Substitutions in a nanobody designed against the PqqA binding protein

The target is the PqqA binding protein from Pseudomonadota.

Target sequence: MGEPRRVAFDHSVPLSIAKYFRFQWEPAQNCHVLLYPEGMVKLPGSAGEIMKRVDGTKSLDSIVEALQSAFPEAPDLRADVVDFLEVAHGNGWIRPANAQ

Starting nanobody, numbered sequentially along the chain: QVQLVESGGGLVQAGGSLRLSCAASGFLAGAANIAWFRRAPGKEREFVAAILWVGDEIYYTDSVKGRFTISRDHAKNTVSLQMNSLRPEDTAVYYCARLSFRTRNVRESDVKYWGQGTRVTVSA

A model of the two together, with the target as the first chain:
Amino acid sequence: MGEPRRVAFDHSVPLSIAKYFRFQWEPAQNCHVLLYPEGMVKLPGSAGEIMKRVDGTKSLDSIVEALQSAFPEAPDLRADVVDFLEVAHGNGWIRPANAQ
Amino acid sequence: QVQLVESGGGLVQAGGSLRLSCAASGFLAGAANIAWFRRAPGKEREFVAAILWVGDEIYYTDSVKGRFTISRDHAKNTVSLQMNSLRPEDTAVYYCARLSFRTRNVRESDVKYWGQGTRVTVSA
């Protein structure tokens, strides 16, 4: 069983949350979540902050710039955001806005 | 820069308890994969426990199962290691470590950032 070979996405293309998921705040979990028919993915703290900015208008590079402005004391923010969004893309949570 | 600050170490008698805390700073502190490692005098650093952010998966090395409990406090962005029934062989410097988000196995080679360590001494 292998789903390892997702095509790397262009960091300059806008990103959106895949339509299979609904992004929202979940009071019972005290964090943001991605809801899907059989469950949810918890997005605690700054994972939720990243996903708030995955709105169909911002590329990975633009998301990094916005987060660097908002959290200037966070070291290695770009590396963390890239790692997070690549995991999110590999899991099918996000997609490039213009993907077919 | 990512900072990991351990606290809670000290001297305790065998059979006693200590609670270690790891305060993580940085943007993804609340969603980081966090592990505890330890280094006993004259030995190599070894894995103790980990908590992964997706699914809150928890792993322990065999020698601490049933005695140590790792937990995460999302409100405080801290990871704690409750150490009960301590033995002299648990004496070590304990390190908090942040792992890559892609980690599937917990190994020292998967550590991105190390804390400075907190010393635990268990006397007979």
């Amino acid at each position: 069983m292998g789903e390892p070979r997702r095509v790397a996405f262009d960091h300059s293309v806008p990103l959106s949350i895949a339509k299979y998921f609904r992004f929202q705040w979940e009071p019972a979990q005290n964090c943001h979540v991605l809801l899907y028919p059989e469950g949810m993915v918890k997005l605690p703290g700054s994972a939720g902050e990243i996903m708030k900015r995955v709105d169909g208008t911002k590329s990975l590079d633009s998301i990094v710039e916005a987060l660097q402005s908002a959290f200037p004391e966070a070291p290695d923010l770009r590396a963390d955001v890239v790692d997070f969004l690549e995991v999110a893309h590999g899991n099918g949570w996000i997609r490039p806005a213009n993907a077919q | 820069q990512v900072q990991l600050v351990e606290s809670g170490g000290g001297l305790v008698q065998a059979g006693g308890s200590l609670r270690l805390s790891c305060a993580a700073s940085g943007f993804l502190a609340g969603a980081a994969n966090i592990a505890w490692f330890r280094r006993a005098p004259g030995k190599e650093r070894e894995f103790v426990a980990a908590i992964l952010w997706v699914g809150d998966e928890i792993y322990y090395t065999d020698s601490v199962k049933g005695r140590f409990t790792i937990s995460r406090d999302h409100a405080k962005n801290t990871v704690s290691l409750q150490m009960n029934s301590l033995r002299p062989e648990d004496t070590a410097v304990y390190y908090c470590a942040r792992l890559s988000f892609r980690t599937r196995n917990v190994r020292e080679s998967d550590v991105k950032y190390w804390g400075q360590g907190t010393r635990v001494t268990v006397s007979a």

All structures and effects described here are computational predictions, and none has been confirmed by experiment.

The first candidate makes two CDR3 substitutions, F to V at position 101 and K to N at position 112. Computed binding goes down, and the starting design remains the baseline. Binder K112 forms salt bridges with target D80 and D83, while binder F101 only grazes the same helix. The variant cannot be placed reliably, but losing a positive charge beside two aspartates is a plausible cost.

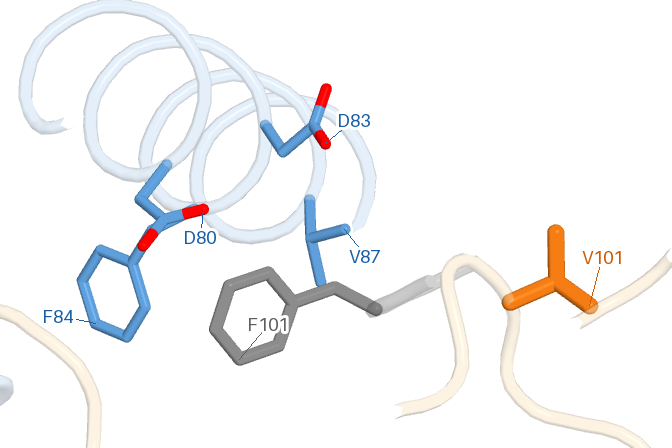
F to V at position 101, overlaid on the baseline pose, with the old side chain in gray, the new one in orange and target D80, D83, F84 and V87 in blue. Throughout, dashed lines are the polar contacts of just the one model drawn; the text goes by what most predictions agree on, which may be fewer bonds.

Candidate 2 combines N to P at position 33, W to G at position 53 and F to L at position 101, one in each CDR. The set is predicted to be harmless, but brings no gain and is not kept. Glycine gives up the tryptophan's packing against target F84 and W93, and position 33 stays out of steady contact. Meanwhile, binder L101 rests on target D83, and binder L28 gains contact with target F84 and a backbone hydrogen bond to D80. These gains may offset the missing ring.

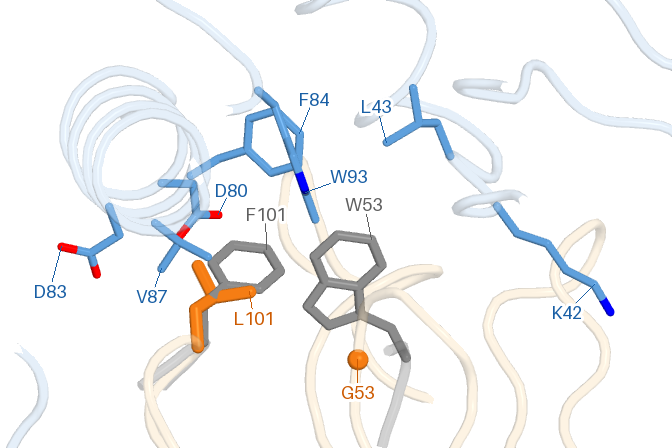
F to L at position 101 and W to G at position 53, near target D83, F84 and W93.

In candidate 3, L to G at position 28 in CDR1 accompanies E to I at position 57 in CDR2. Predicted binding is weaker, so both are dropped. Binder L28 lies against target S46, A47, I50 and D80, whereas binder E57 has no lasting contact. The variant's placement is uncertain, but the leucine is the likelier loss, since glycine removes its nonpolar surface and can loosen the loop.

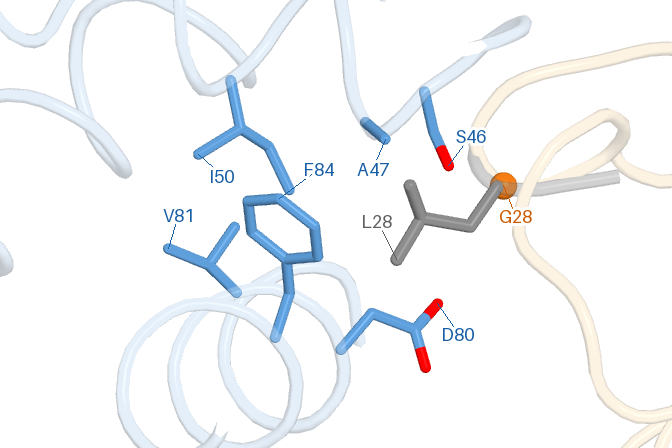
L to G at position 28, facing target S46, A47, I50 and D80.

Candidate 4 changes G to S at position 30 and A to I at position 31, both in CDR1, along with E to I at position 57. Computed binding goes up, and all three enter the baseline. Where alanine only brushed target P44 and A47, isoleucine packs against both and reaches F84. Binder W53 also gains target L43, and binder V54 gains target W93. Because the new serine makes only glancing contact and position 57 none that persists, better filling of the nonpolar patch by binder I31 is the likeliest explanation, though it is not tested alone.

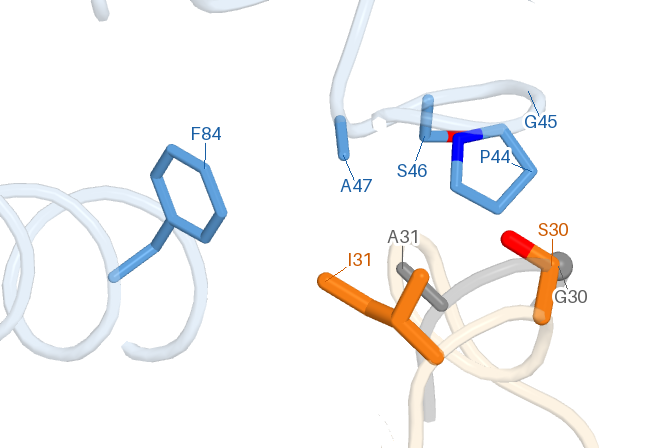
A to I at position 31 and G to S at position 30, with target P44, G45, S46, A47 and F84.

Candidate 5, with G to R at position 26 in CDR1 and F to I at position 101, is predicted to destabilize the complex and is discarded. Neither residue at position 26 engages the target. Binder F101 now leans on target D83, but isoleucine merely skims V87, and binder F27 loses target V81. A side chain that branches close to the backbone may fit poorly at position 101, which would agree with the earlier valine.

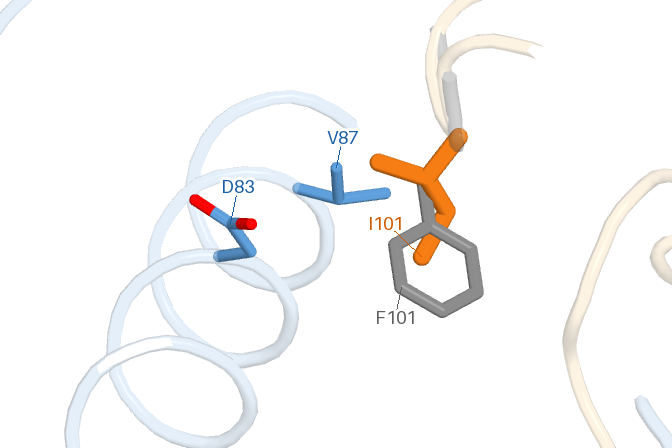
F to I at position 101, beside target D83 and V87.

Candidate 6 carries F to L at position 27, I to R at position 31 and D to R at position 56. Predicted binding is far weaker, and the baseline stands. In CDR1, binder F27 occupies a largely hydrophobic pocket formed by target S46, I50, L67, F71, A74, L77 and V81. No dependable pose emerges for the variant, and each substitution could contribute. Leucine offers less bulk for the pocket, binder R31 brings charge to a nonpolar patch, and binder R56 in CDR2 replaces an aspartate that paired with target K42.

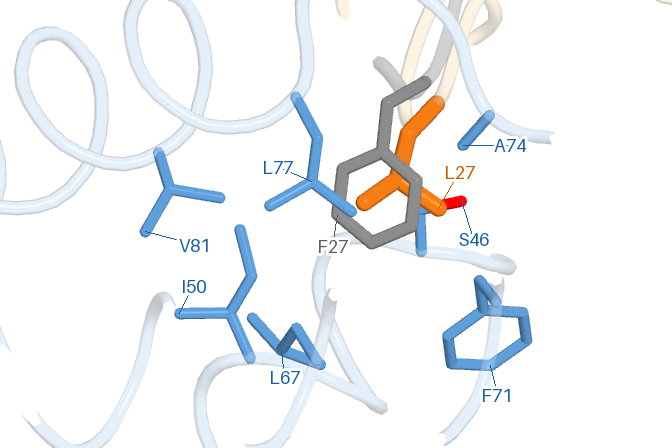
F to L at position 27, overlaid on the baseline pose among target I50, L67, F71, L77 and V81.

Candidate 7 pairs F to V at position 27 with F to N at position 101. Computed binding goes down sharply, and neither is retained. With no trustworthy structure for the variant, the reading rests on the old contacts. Valine is probably too short to span the pocket between target I50, F71 and L77, and asparagine removes the ring that lay against target D83.

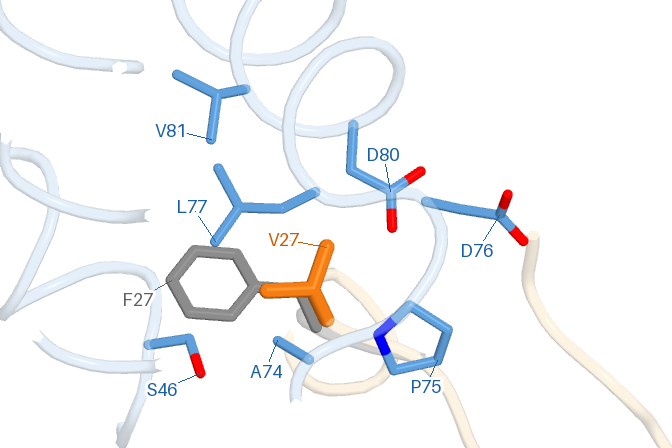
F to V at position 27, overlaid on the baseline pose near target S46, A74, L77 and V81.

The substitutions in candidate 8 are L to W at position 28, W to G at position 53 and F to H at position 101. Together they are predicted to be harmful and are set aside. The nanobody shifts on the target, with position 28 leaving target S46, I50 and F84 for A74 and L77 while keeping D80. Binder G53 loses the tryptophan's hydrogen bond to the target K42 backbone and its packing on L43, F84 and W93, and binder H101 finds no steady partner. Since glycine at position 53 was tolerated in an earlier background, the bulk of binder W28 may be part of the problem.

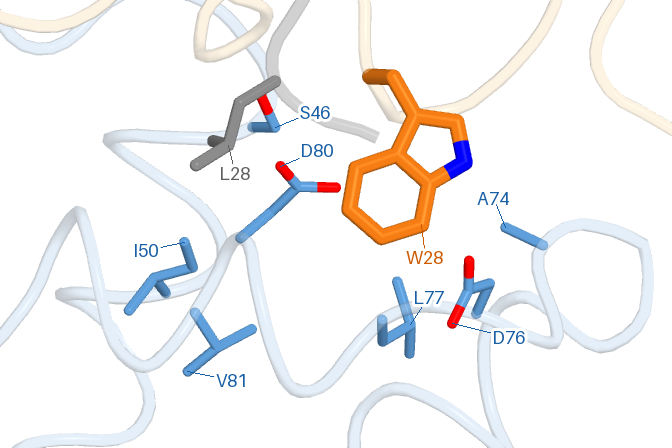
L to W at position 28, with target S46, I50, A74, L77 and D80.

Candidate 9 introduces A to D at position 29 in CDR1 and V to P at position 54 in CDR2. Predicted binding is essentially unchanged, and the baseline stays as it is. Proline lies against target W93 as valine did. The new aspartate sits near the like charge of target D80, and contacts with target V81 and L43 are lost elsewhere, so small opposing effects may cancel.

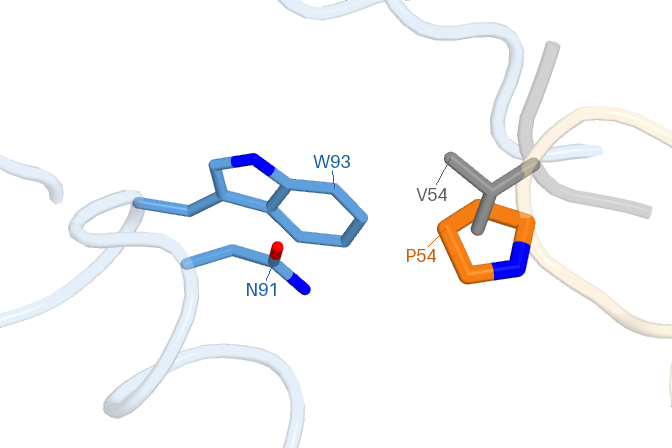
V to P at position 54, next to target N91 and W93.

Candidate 10 changes F to L at position 101 and N to S at position 105, both in CDR3. The pair is predicted to stabilize the complex and is carried forward. Leucine preserves the packing on target D83, position 105 has no regular contact before or after, and binder F27 adds contact with target D80. These small differences do not clearly explain the gain. Leucine at position 101 was also part of the neutral second candidate, so neither substitution can take sole credit.

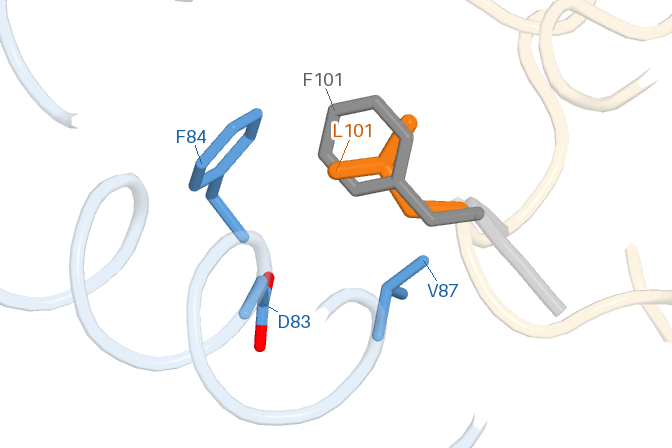
F to L at position 101, alongside target D83, F84 and V87.

In candidate 11, F to Y at position 27 comes with two reversions, I to A at position 31 and L to F at position 101. Predicted binding is much weaker, and the set is rejected. The variant has no well-defined pose. Alanine presumably gives up the isoleucine's packing on target P44, A47 and F84, and the tyrosine hydroxyl may be costly to bury in the hydrophobic pocket. The effect at position 101 cannot be separated from these.

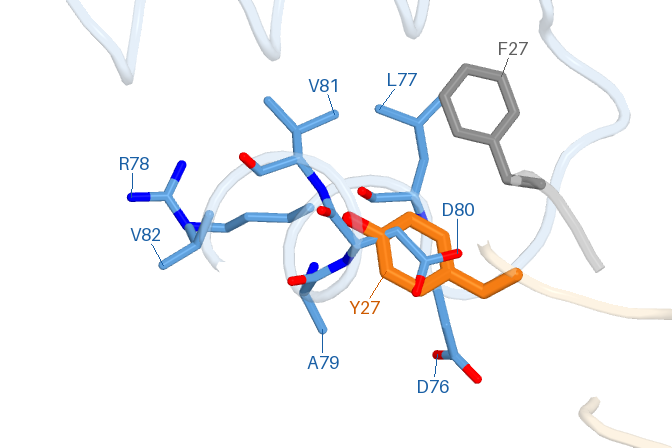
F to Y at position 27, overlaid on the baseline pose near target D76, L77, D80 and V81.

With F to H at position 27 and S to D at position 30, candidate 12 sends computed binding down and is not adopted. Histidine abandons target I50, F71 and L77 and instead hydrogen bonds to D80 and the backbone of D76. Position 30 trades its hydrogen bond to the target P44 backbone for bonds to S46. Binder I31 and framework H74 both lose target P44, and binder W53 loses its bond to target K42. The new polar contacts apparently do not repay the loss of hydrophobic burial.

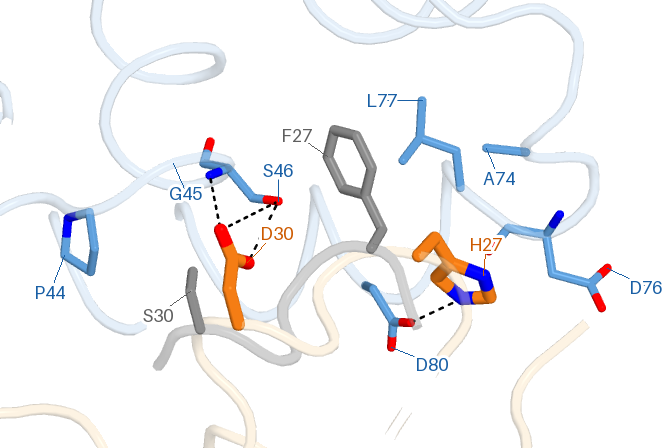
F to H at position 27 and S to D at position 30, with target P44, S46, D76, L77 and D80.

Candidate 13 substitutes F to E at position 27 and R to Y at position 102 in CDR3. This is predicted to be very harmful, and the baseline holds. The variant cannot be positioned with confidence, but a carboxylate is a poor match for a nonpolar pocket bordered by target D80. Binder R102 lies near the like charge of target R6 in this baseline, and any relief from removing it is evidently outweighed.

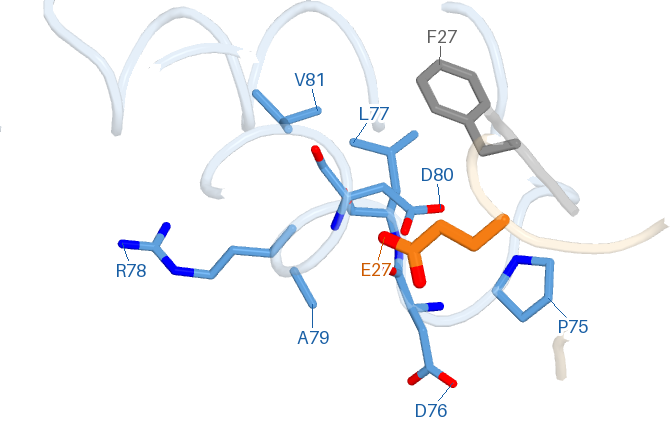
F to E at position 27, overlaid on the baseline pose near target D76, L77, D80 and V81.

Candidate 14 alters CDR2 with L to F at position 52 and V to P at position 54. Predicted binding is stronger, making this the new baseline. Position 52 has no steady target contact in either form, proline keeps the contact with target W93, and binder W53 loses target L43, so the contacts do not account for the result. The pair may favor a loop shape suited to the target. Proline gave no net gain in candidate 9, which suggests that the accompanying substitution or the background matters.

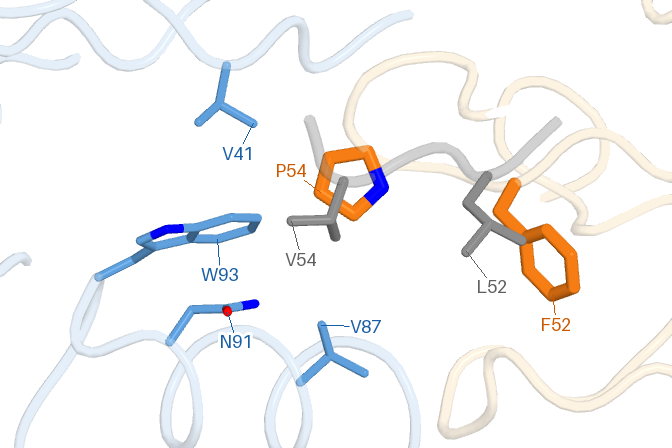
V to P at position 54 and L to F at position 52, near target V41, V87, N91 and W93.

Candidate 15 has F to M at position 27 and I to L at position 31. Computed binding goes down steeply, and both are dropped. Methionine keeps the backbone hydrogen bond to target S46 and still meets F71, A74 and L77, but misses I50, L67, D80 and V81. Leucine loses target P44, and neighboring binder residues shed contacts with target K42, P44 and F84. A new salt bridge from binder R102 to target E86 does not compensate. Both substitutions preserve hydrophobicity, so side-chain shape appears to matter as well.

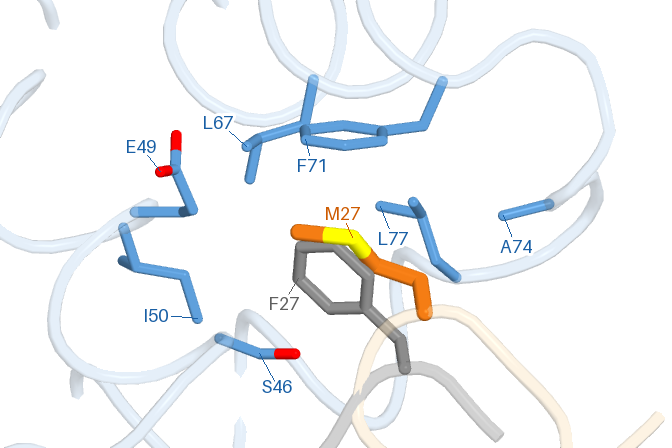
F to M at position 27, among target S46, I50, L67, F71, A74 and L77.

Candidate 16 combines F to Y at position 27, I to L at position 31 and R to L at position 98 in CDR3. It is predicted to destabilize the complex severely and is discarded. Like methionine, tyrosine fails to contact target I50, L67, D80 and V81. Binder L31 retains the isoleucine's partners this time, but binder L98 loses the salt bridge to target D80, and binder S30 comes away from target P44. Incomplete pocket filling and the missing charge pair probably both contribute.

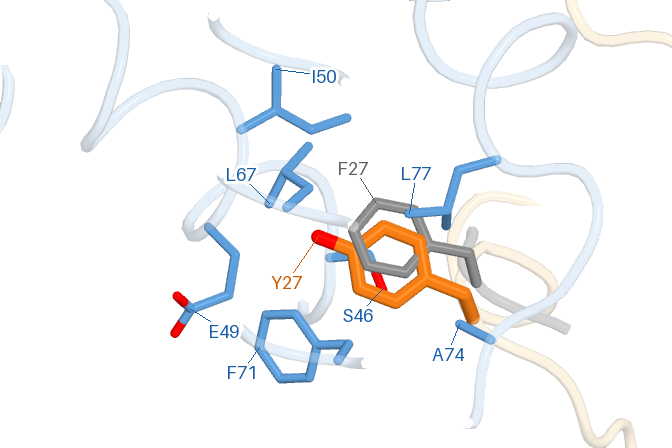
F to Y at position 27, among target S46, I50, L67, F71, A74 and L77.

Candidate 17 changes S to Y at position 30 and P to A at position 54. Predicted binding is far weaker, and neither is kept. Tyrosine lies across target P44 and G45 without the serine's hydrogen bond, and alanine no longer reaches target W93. Binder L28 also loses target I50 and F84, and binder W53 its bond to target K42. The large ring may push CDR1 out of place while the smaller residue loosens the CDR2 contact.

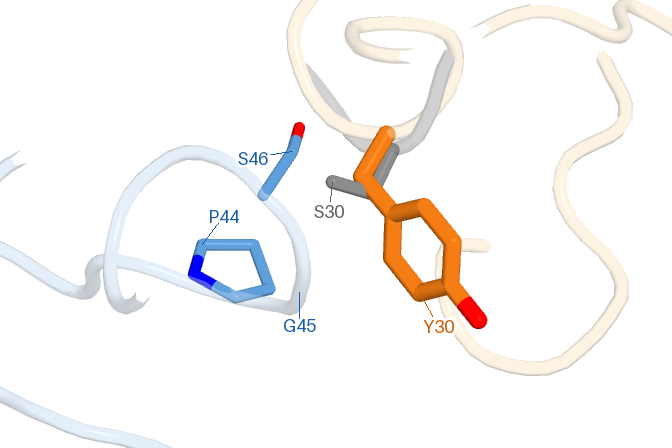
S to Y at position 30, beside target P44, G45 and S46.

The best design overall is candidate 14: QVQLVESGGGLVQAGGSLRLSCAASGFLASIANIAWFRRAPGKEREFVAAIFWPGDIIYYTDSVKGRFTISRDHAKNTVSLQMNSLRPEDTAVYYCARLSLRTRSVRESDVKYWGQGTRVTVSA

It carries S30, I31, F52, P54, I57, L101 and S105 in place of the starting residues. Its predicted binding is far stronger than that of the starting nanobody, although confidence in the modelled interface is only moderate.

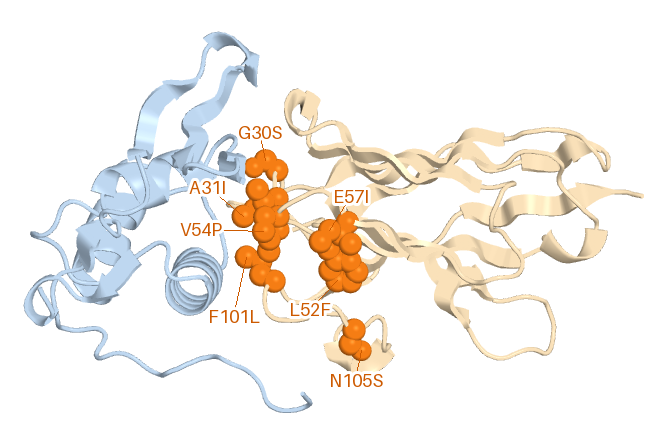
The final complex, with the target in pale blue, the binder in pale orange and the side chains that differ from the start as orange spheres.

The predictions favor a binder whose CDR1 closely fits the target's nonpolar surface. Phenylalanine at position 27 fills the pocket lined by target I50, L67, F71, L77 and V81, and every candidate that replaces it fares worse, though always with other substitutions present. Around it, the favored residues are leucine at position 28 against target I50 and F84, a small hydrogen-bonding serine at position 30 by target P44, and isoleucine at position 31 over target P44, A47 and F84.

In CDR2, binder W53 and P54 cover target W93, although the tryptophan is dispensable in one combination. In CDR3, the predictions favor leucine at position 101 and positive charges at positions 98 and 112, facing target D80 and D83. They argue against smaller, more flexible or more polar residues at position 27, glycine at position 28, large rings at positions 28 and 30, valine or isoleucine at position 101, charge on the nonpolar patch, and removing the basic residues that pair with those two aspartates.